Researcher: Which surface of the target does the binder cover?

Modeller: The target is a tyrosine-specific protein phosphatase domain-containing protein. The binder lies across a patch of loops, rich in proline and aromatic residues, and the helical surface beside them. All structures and outcomes here are computed predictions, and none is a laboratory measurement.

Researcher: This is the target sequence: MSGYPPGPFEIQWALVDELAKSPRPGYPERQGIGTDEVDVWIEKIRGMGIKSIICFLSDDQLPFYSGLPSGLIQYYRDAGFDVAHIPEDDYKTPPLSEEGVRESVTSFERLQKPVLVHCSAGLARTGMAIDAILFS

The starting minibinder, 79 residues long, is: SEEELKRKFARQFAEQLARLSAENAERFIKAYEDYKNGEEVDIIGKDIINSVLWRLGKEDAEEFLASEVERLKAELAAQ

Computed backbone of the complex, before any changes:
């Protein structure tokens, strides 16, 4: 199934050297994701110079990372990233709550740049956050 | 404006669909038809369709996707 997603699934800049977007590491896998998959993703974003991560994964999506010793958020922090974890359930309309949007903007303002934003697919929750950050 | 953002999204999405390989175009067509028929959609297709529904609103998104799927089918037939 690799190569299926259109370009919006690639790790990419929304604002060069400031703001990036991505699917979660290991997407679309939904169980047993561990260091092998996550480390590949981490090395890619290190190569882009990313310093901070905004993550929207909800309580029912974090368990996909059962292969990590202390879960994904702690794994990011242990790898040296500043992390804003703003849990938001998937498949909502709108994708982010008003508070989630506000937290996205304030987190971006506070965090060391460049900042990478991700949810599950990197499309809906991430896209709404990117819009709010760029057009606030 | 909101209308300008929707048009920009639709143009960019259509451009990305036009760049799909034949294999991936077929996968997307199947995902849309499964969605339309109320059947289980593969996770990647589901997430793509969900993002379009949110960006354009359900009615406009379904009209847009139907048009784009017909265009993809025509492009595949011309190959």
């Amino acid at each position: 199934m690799s190569g299926y997603p259109p370009g919006p699934f690639e790790i990419q800049w929304a604002l060069v050297d400031e703001l990036a977007k991505s699917p979660r590491p290991g997407y679309p896998e939904r169980q047993g994701i561990g260091t092998d998959e996550v480390d590949v993703w981490i090395e890619k974003i290190r190569g882009m110079g990313i310093k901070s991560i905004i993550c929207f994964l909800s309580d029912d999506q974090l368990p996909f990372y059962s292969g990590l010793p202390s879960g994904l958020i702690q794994y990011y922090r242990d790898a040296g990233f500043d992390v804003a974890h703003i849990p938001e359930d998937d498949y909502k309309t709108p994708p982010l709550s008003e508070e989630g949007v506000r937290e996205s903007v304030t987190s971006f303002e506070r965090l060391q740049k460049p900042v990478l934003v991700h949810c599950s697919a990197g499309l809906a929750r991430t896209g709404m956050a990117i819009d709010a950050i760029l057009f606030s | 404006s909101e209308e300008e953002l929707k048009r920009k999204f639709a143009r960019q999405f259509a451009e990305q669909l036009a760049r799909l390989s034949a294999e991936n175009a077929e996968r997307f067509i199947k995902a849309y038809e499964d969605y339309k028929n109320g059947e289980e959609v593969d996770i990647i297709g589901k997430d793509i369709i969900n993002s379009v529904l949110w960006r354009l609103g359900k009615e406009d998104a379904e009209e847009f996707l139907a048009s784009e799927v017909e265009r993809l089918k025509a492009e595949l037939a011309a190959q």

What happens with glutamate in place of the binder's Lys46, which rests against the target's Tyr91 from the third helix?

Modeller: That design is predicted to bind far more weakly than the start, and it has no reliable placement on the target. Lysine can lay its long chain along an aromatic ring. Glutamate is shorter and may also be repelled by the target's Asp90.

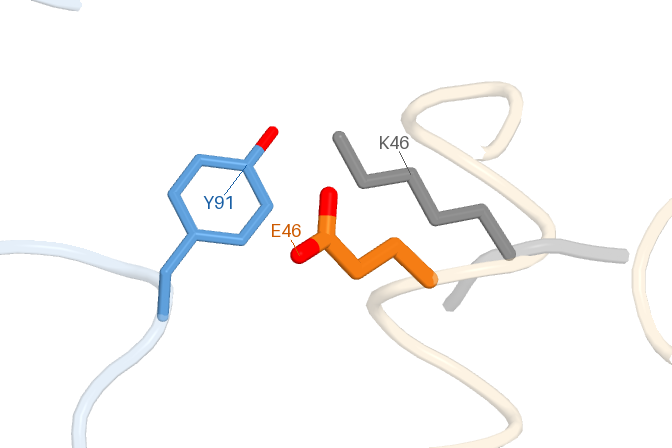
Glutamate in place of Lys46 beside the target's Tyr91, with the old side chain gray, the new one orange and target residues blue. Dashes in these pictures mark polar contacts in a single prediction; the text counts only contacts that most of the models share.

Researcher: What about glutamate in place of Arg55? Further along that helix, the arginine forms a salt bridge with the target's Asp131.

Modeller: The predicted effect is strongly negative, and the complex becomes uncertain. Reversing the charge probably turns an attraction to Asp131 into a repulsion.

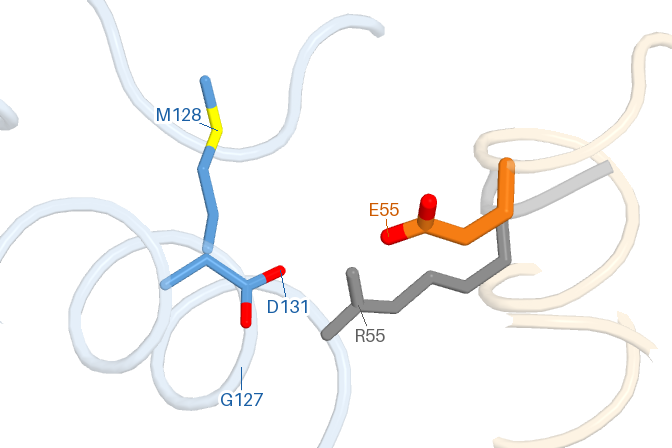
Glutamate in place of Arg55, with the target's Gly127, Met128 and Asp131.

Researcher: In the binder's second helix, Asn24 touches the target's Gly3 and Tyr4 and hydrogen bonds to the Gly3 backbone. How does glutamine fare there?

Modeller: It scores below the start. The hydrogen bond moves to the backbone of Tyr4, and the binder's Asp42 also bonds to that tyrosine, but its Ile43 loses the target's Pro28. The longer amide may gain polar contacts at the expense of fit elsewhere.

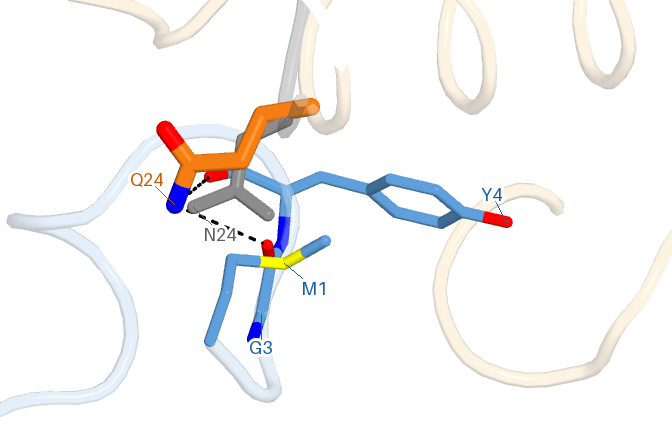
Glutamine in place of Asn24, with the target's Met1, Gly3 and Tyr4.

Researcher: Asp47, in the third helix, hydrogen bonds to the target's Tyr27 and Tyr91 and touches Ala121, but sits near the like-charged Asp90. Suppose isoleucine takes its place?

Modeller: That is predicted to impair binding severely, with no dependable arrangement of the two proteins. Isoleucine removes the like charge but cannot hydrogen bond to the tyrosines, which seems to matter more.

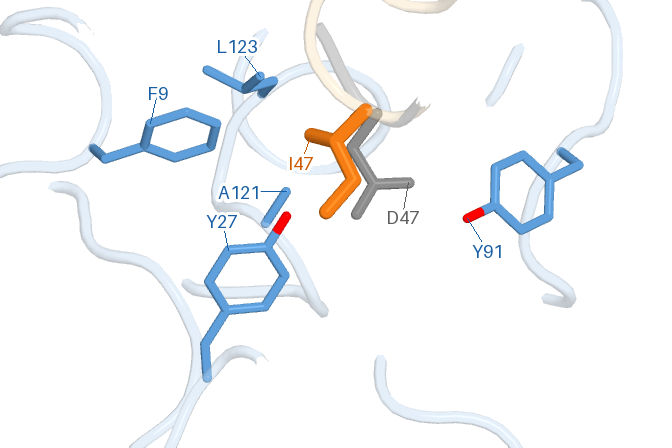
Isoleucine in place of Asp47, laid onto the earlier design's pose, with the target's Phe9, Tyr27, Tyr91, Ala121 and Leu123.

Researcher: And arginine in place of Trp54? From the same helix, the tryptophan lies against the target's Pro95, Ala124 and Met128.

Modeller: The design scores far below the start, and its position on the target is unclear. Those partners are nonpolar, so they probably suit a broad ring much better than a flexible, charged side chain.

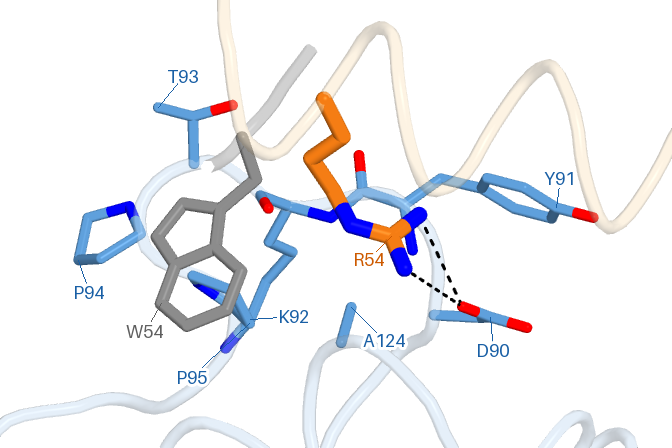
Arginine in place of Trp54, with the target's stretch from Asp90 to Pro95, and Ala124.

Researcher: Back at the contact with the target's Tyr91, what does proline in place of Lys46 do?

Modeller: Binding is predicted to be much weaker, and no convincing complex emerges. Proline lacks lysine's reach and charge, and it may also distort the helix that carries most of the interface.

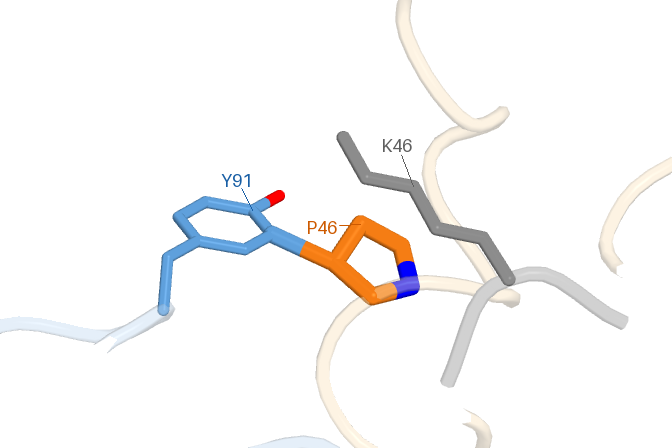
Proline in place of Lys46, beside the target's Tyr91.

Researcher: Ile48, also in the third helix, meets the target's Tyr4 and Phe9. What about tryptophan there?

Modeller: This mutation has a large negative predicted effect and leaves the binding mode in doubt. Both side chains are hydrophobic, so size or shape is the likely problem: the double ring may not fit where isoleucine does.

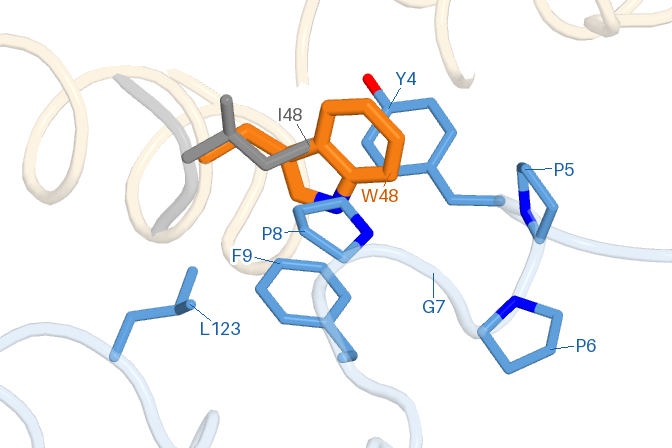
Tryptophan in place of Ile48, with the target's stretch from Tyr4 to Phe9, and Leu123.

Researcher: How about tyrosine in place of Asp47, the hydrogen-bonding partner of the target's Tyr27 and Tyr91?

Modeller: It scores far below the start, with no trustworthy pose. Tyrosine can hydrogen bond, but its hydroxyl sits at the end of a bulky ring. Together with the isoleucine result, this suggests the site needs a compact hydrogen-bond acceptor.

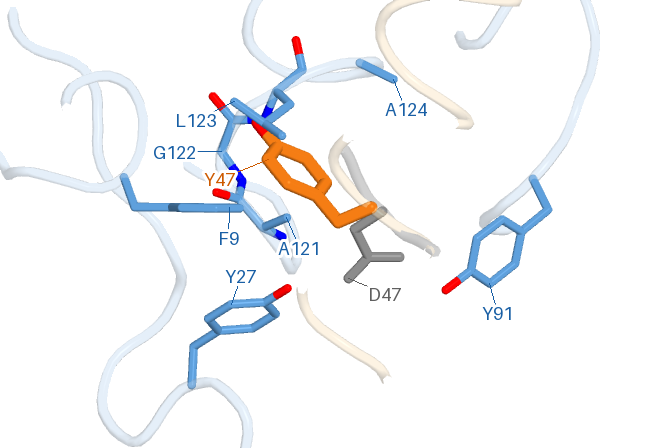
Tyrosine in place of Asp47, laid onto the earlier design's pose, with the target's Phe9, Tyr27, Tyr91 and Ala121 to Ala124.

Researcher: And isoleucine in place of Lys46, against the target's Tyr91?

Modeller: It is predicted to impair binding, though less than glutamate or proline. The placement is again unreliable. All three are shorter than lysine and lack its positive charge, so either feature could be what this position needs.

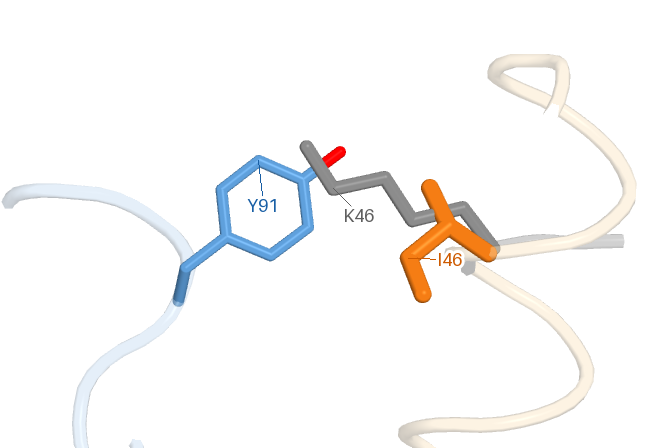
Isoleucine in place of Lys46, next to the target's Tyr91.

Researcher: Ile44, in the third helix, sits among the target's Tyr4, Phe9, Tyr27 and Pro28. What comes of tryptophan in its place?

Modeller: The design is predicted to bind far more weakly and finds no clear seat on the target. Isoleucine is already surrounded by rings, and a much larger side chain probably crowds them.

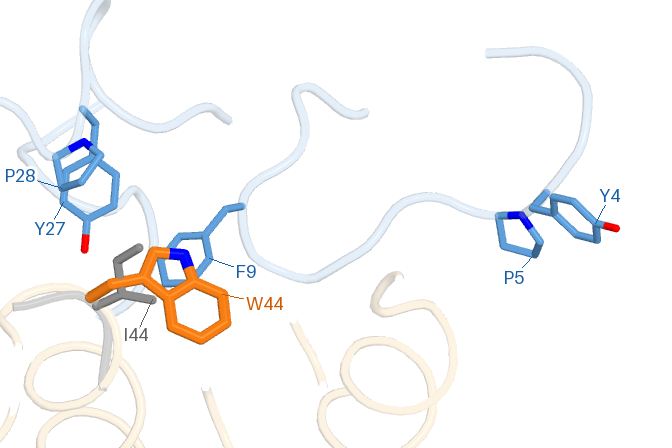
Tryptophan in place of Ile44, with the target's Tyr4, Pro5, Phe9, Tyr27 and Pro28.

Researcher: Its neighbour Ile43 touches the target's Pro28. What about leucine in place of Ile43?

Modeller: The predicted effect is negative. Leucine contacts the target's Arg30 instead of Pro28. The binder's Gln16 picks up the target's Gly7, while its Asn50 loses Tyr91. Moving the branch point of the side chain may be enough to unsettle the helix's fit.

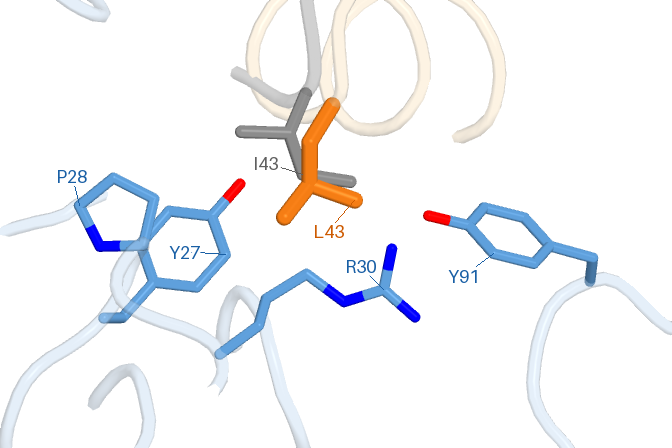
Leucine in place of Ile43, with the target's Tyr27, Pro28, Arg30 and Tyr91.

Researcher: What if there is leucine in place of Arg55, the salt-bridge partner of the target's Asp131?

Modeller: That scores far below the start, and the pose is uncertain. Leucine brings no repelling charge, so losing the salt bridge appears costly in itself.

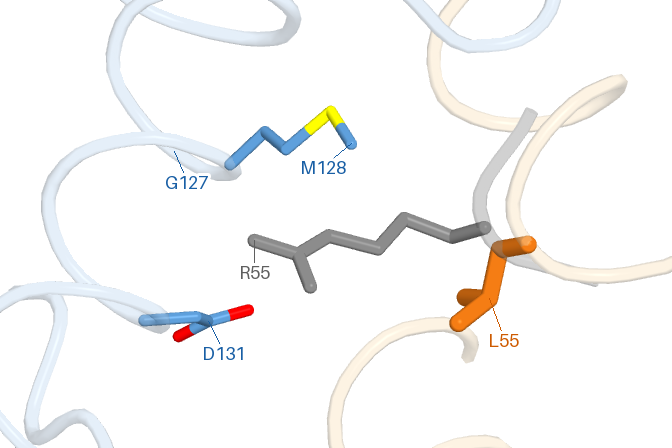
Leucine in place of Arg55, with the target's Gly127, Met128 and Asp131.

Researcher: How does the binder do with tyrosine in place of Asn24, which touches the target's Gly3 and Tyr4 and bonds to the Gly3 backbone?

Modeller: It is predicted to bind far more tightly and becomes the current lead. The pose shifts, and Tyr24 lies against the target's Pro5. The binder's Phe13 and Leu20 gain contact with the target's Pro8, while its Arg27 and Ile44 leave Tyr4. Aromatic rings pair well with proline, so this stretch may reward a ring more than either amide, although the shift makes the gain hard to pin on one contact.

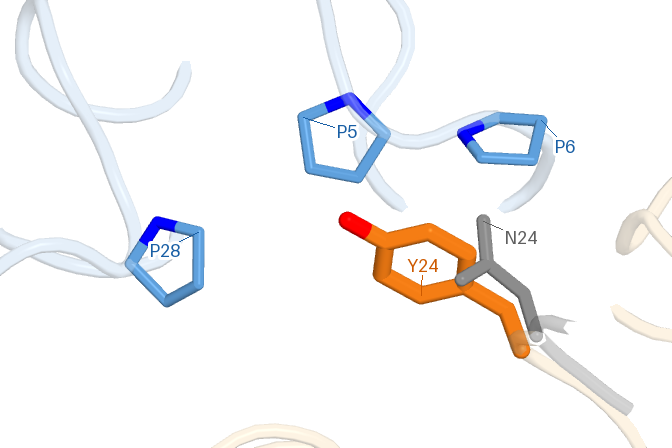
Tyrosine in place of Asn24, with the old binder laid onto the new pose and the target's Pro5, Pro6 and Pro28.

Researcher: With Tyr24 kept, Ile44 touches the target's Phe9, Tyr27 and Pro28. What about phenylalanine in its place?

Modeller: The design scores far below the current lead. Phe44 keeps the target's Phe9 and reaches Pro5, but loses Tyr27 and Pro28. The binder's Gln16 gains a hydrogen bond to the target's Gln12, and its Asn50 loses Tyr91. As with tryptophan, the ring seems too bulky for the space isoleucine fills.

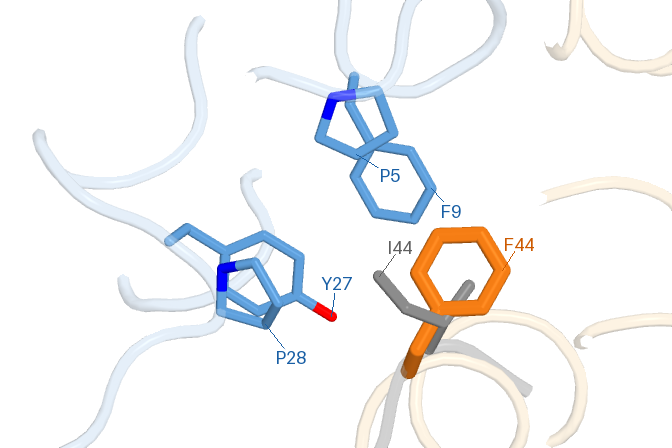
Phenylalanine in place of Ile44, with the target's Pro5, Phe9, Tyr27 and Pro28.

Researcher: In the current lead, Arg55 pairs with the target's Asp131 and also hydrogen bonds to the Gly127 backbone. How does leucine in place of Arg55 fare in this setting?

Modeller: It is again predicted to impair binding heavily, with no credible docking. Leucine can make neither interaction, and Tyr24 apparently cannot make up for them.

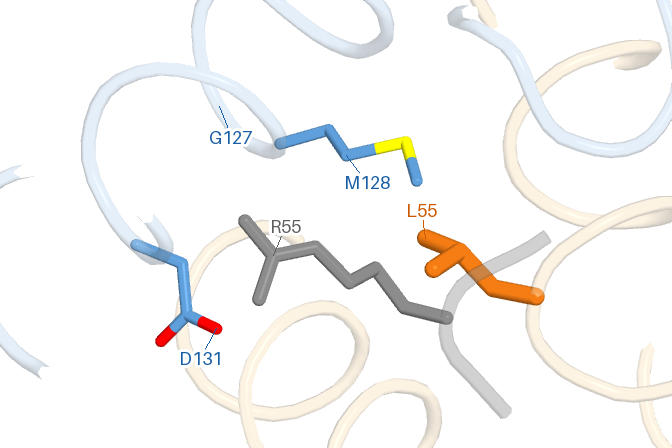
Leucine in place of Arg55 in the Tyr24 design, with the target's Gly127, Met128 and Asp131.

Researcher: Leu20, in the loop after the binder's first helix, touches the target's Pro8. What about valine there?

Modeller: Predicted binding is essentially unchanged, so the current lead keeps leucine. Valine still reaches Pro8, and the binder's Arg19 gains contact with the target's Tyr4. A smaller nonpolar side chain seems sufficient here.

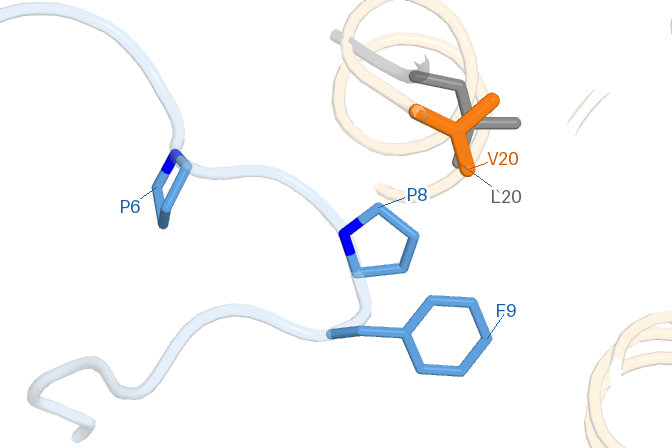
Valine in place of Leu20, with the target's Pro6, Pro8 and Phe9.

Researcher: Ser51, in the third helix, touches the target's Leu123. What does tyrosine in place of Ser51 do?

Modeller: That mutation is predicted to improve binding, and the current lead now carries both Tyr24 and Tyr51. The ring keeps contact with Leu123 and extends to the target's Ala124, probably covering nonpolar surface that serine is too small to reach.

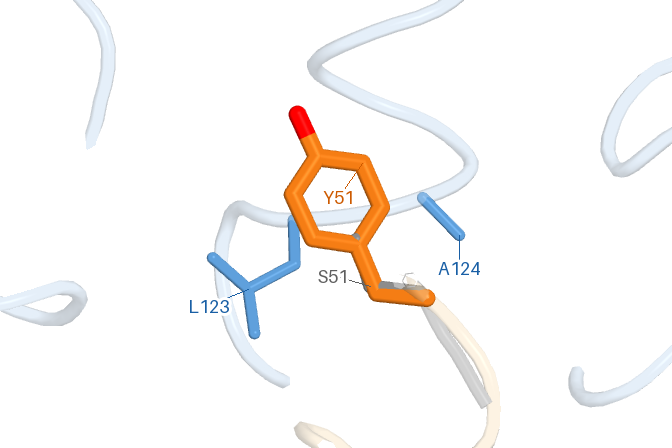
Tyrosine in place of Ser51, with the target's Leu123 and Ala124.

Researcher: In that design, Arg19 in the first helix forms a salt bridge with the target's Glu10. What about leucine in place of Arg19?

Modeller: It scores about level with the current lead, which keeps its arginine. Leucine only grazes the target's Pro6 and Gly7. This salt bridge appears to add little, perhaps because it is exposed to water, though the contacts alone do not settle that.

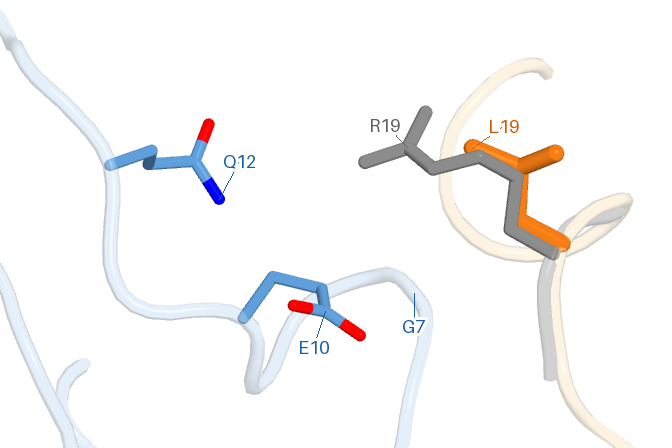
Leucine in place of Arg19, with the target's Gly7, Glu10 and Gln12.

Researcher: Which design comes out best overall?

Modeller: The one with tyrosine in place of both Asn24 and Ser51. It is predicted to bind far more tightly than the start, and its modelled interface is confident, with Tyr24 against the target's Pro5, Pro6 and Phe9. Its sequence is: SEEELKRKFARQFAEQLARLSAEYAERFIKAYEDYKNGEEVDIIGKDIINYVLWRLGKEDAEEFLASEVERLKAELAAQ

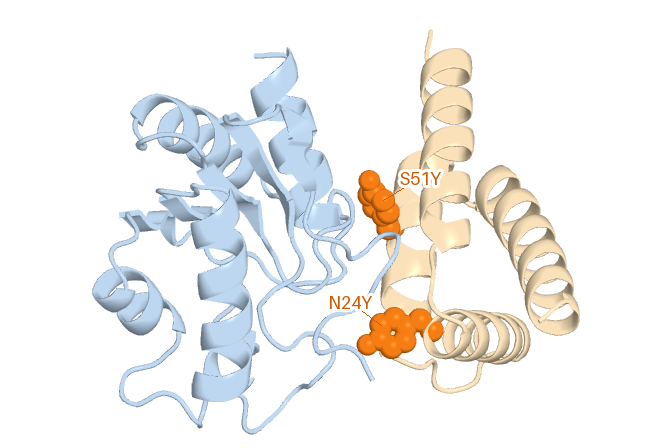
The whole final complex, with the target pale blue, the binder pale orange and the side chains that differ from the start as orange spheres.

Researcher: So what does this target want from a binder?

Modeller: The predictions favor an interface carried by the binder's third helix. Its polar anchors are Asp47, a compact acceptor for the target's Tyr27 and Tyr91, and Arg55, a positive partner for Asp131. Lys46 supplies a long, positively tipped chain beside Tyr91. Isoleucine suits binder positions 43, 44 and 48, against the target's Phe9, Tyr27 and Pro28.

Aromatic rings are favored at binder position 24, on the proline-rich loop, at 51, over the target's Leu123 and Ala124, and at 54, against its Pro95 and Met128. Positions 19 and 20 look more forgiving.

The predictions argue against bulky rings at binder positions 44, 47 and 48, leucine at 43, arginine at 54, shorter residues without a positive charge at 46, and giving up the polar anchors at 47 and 55.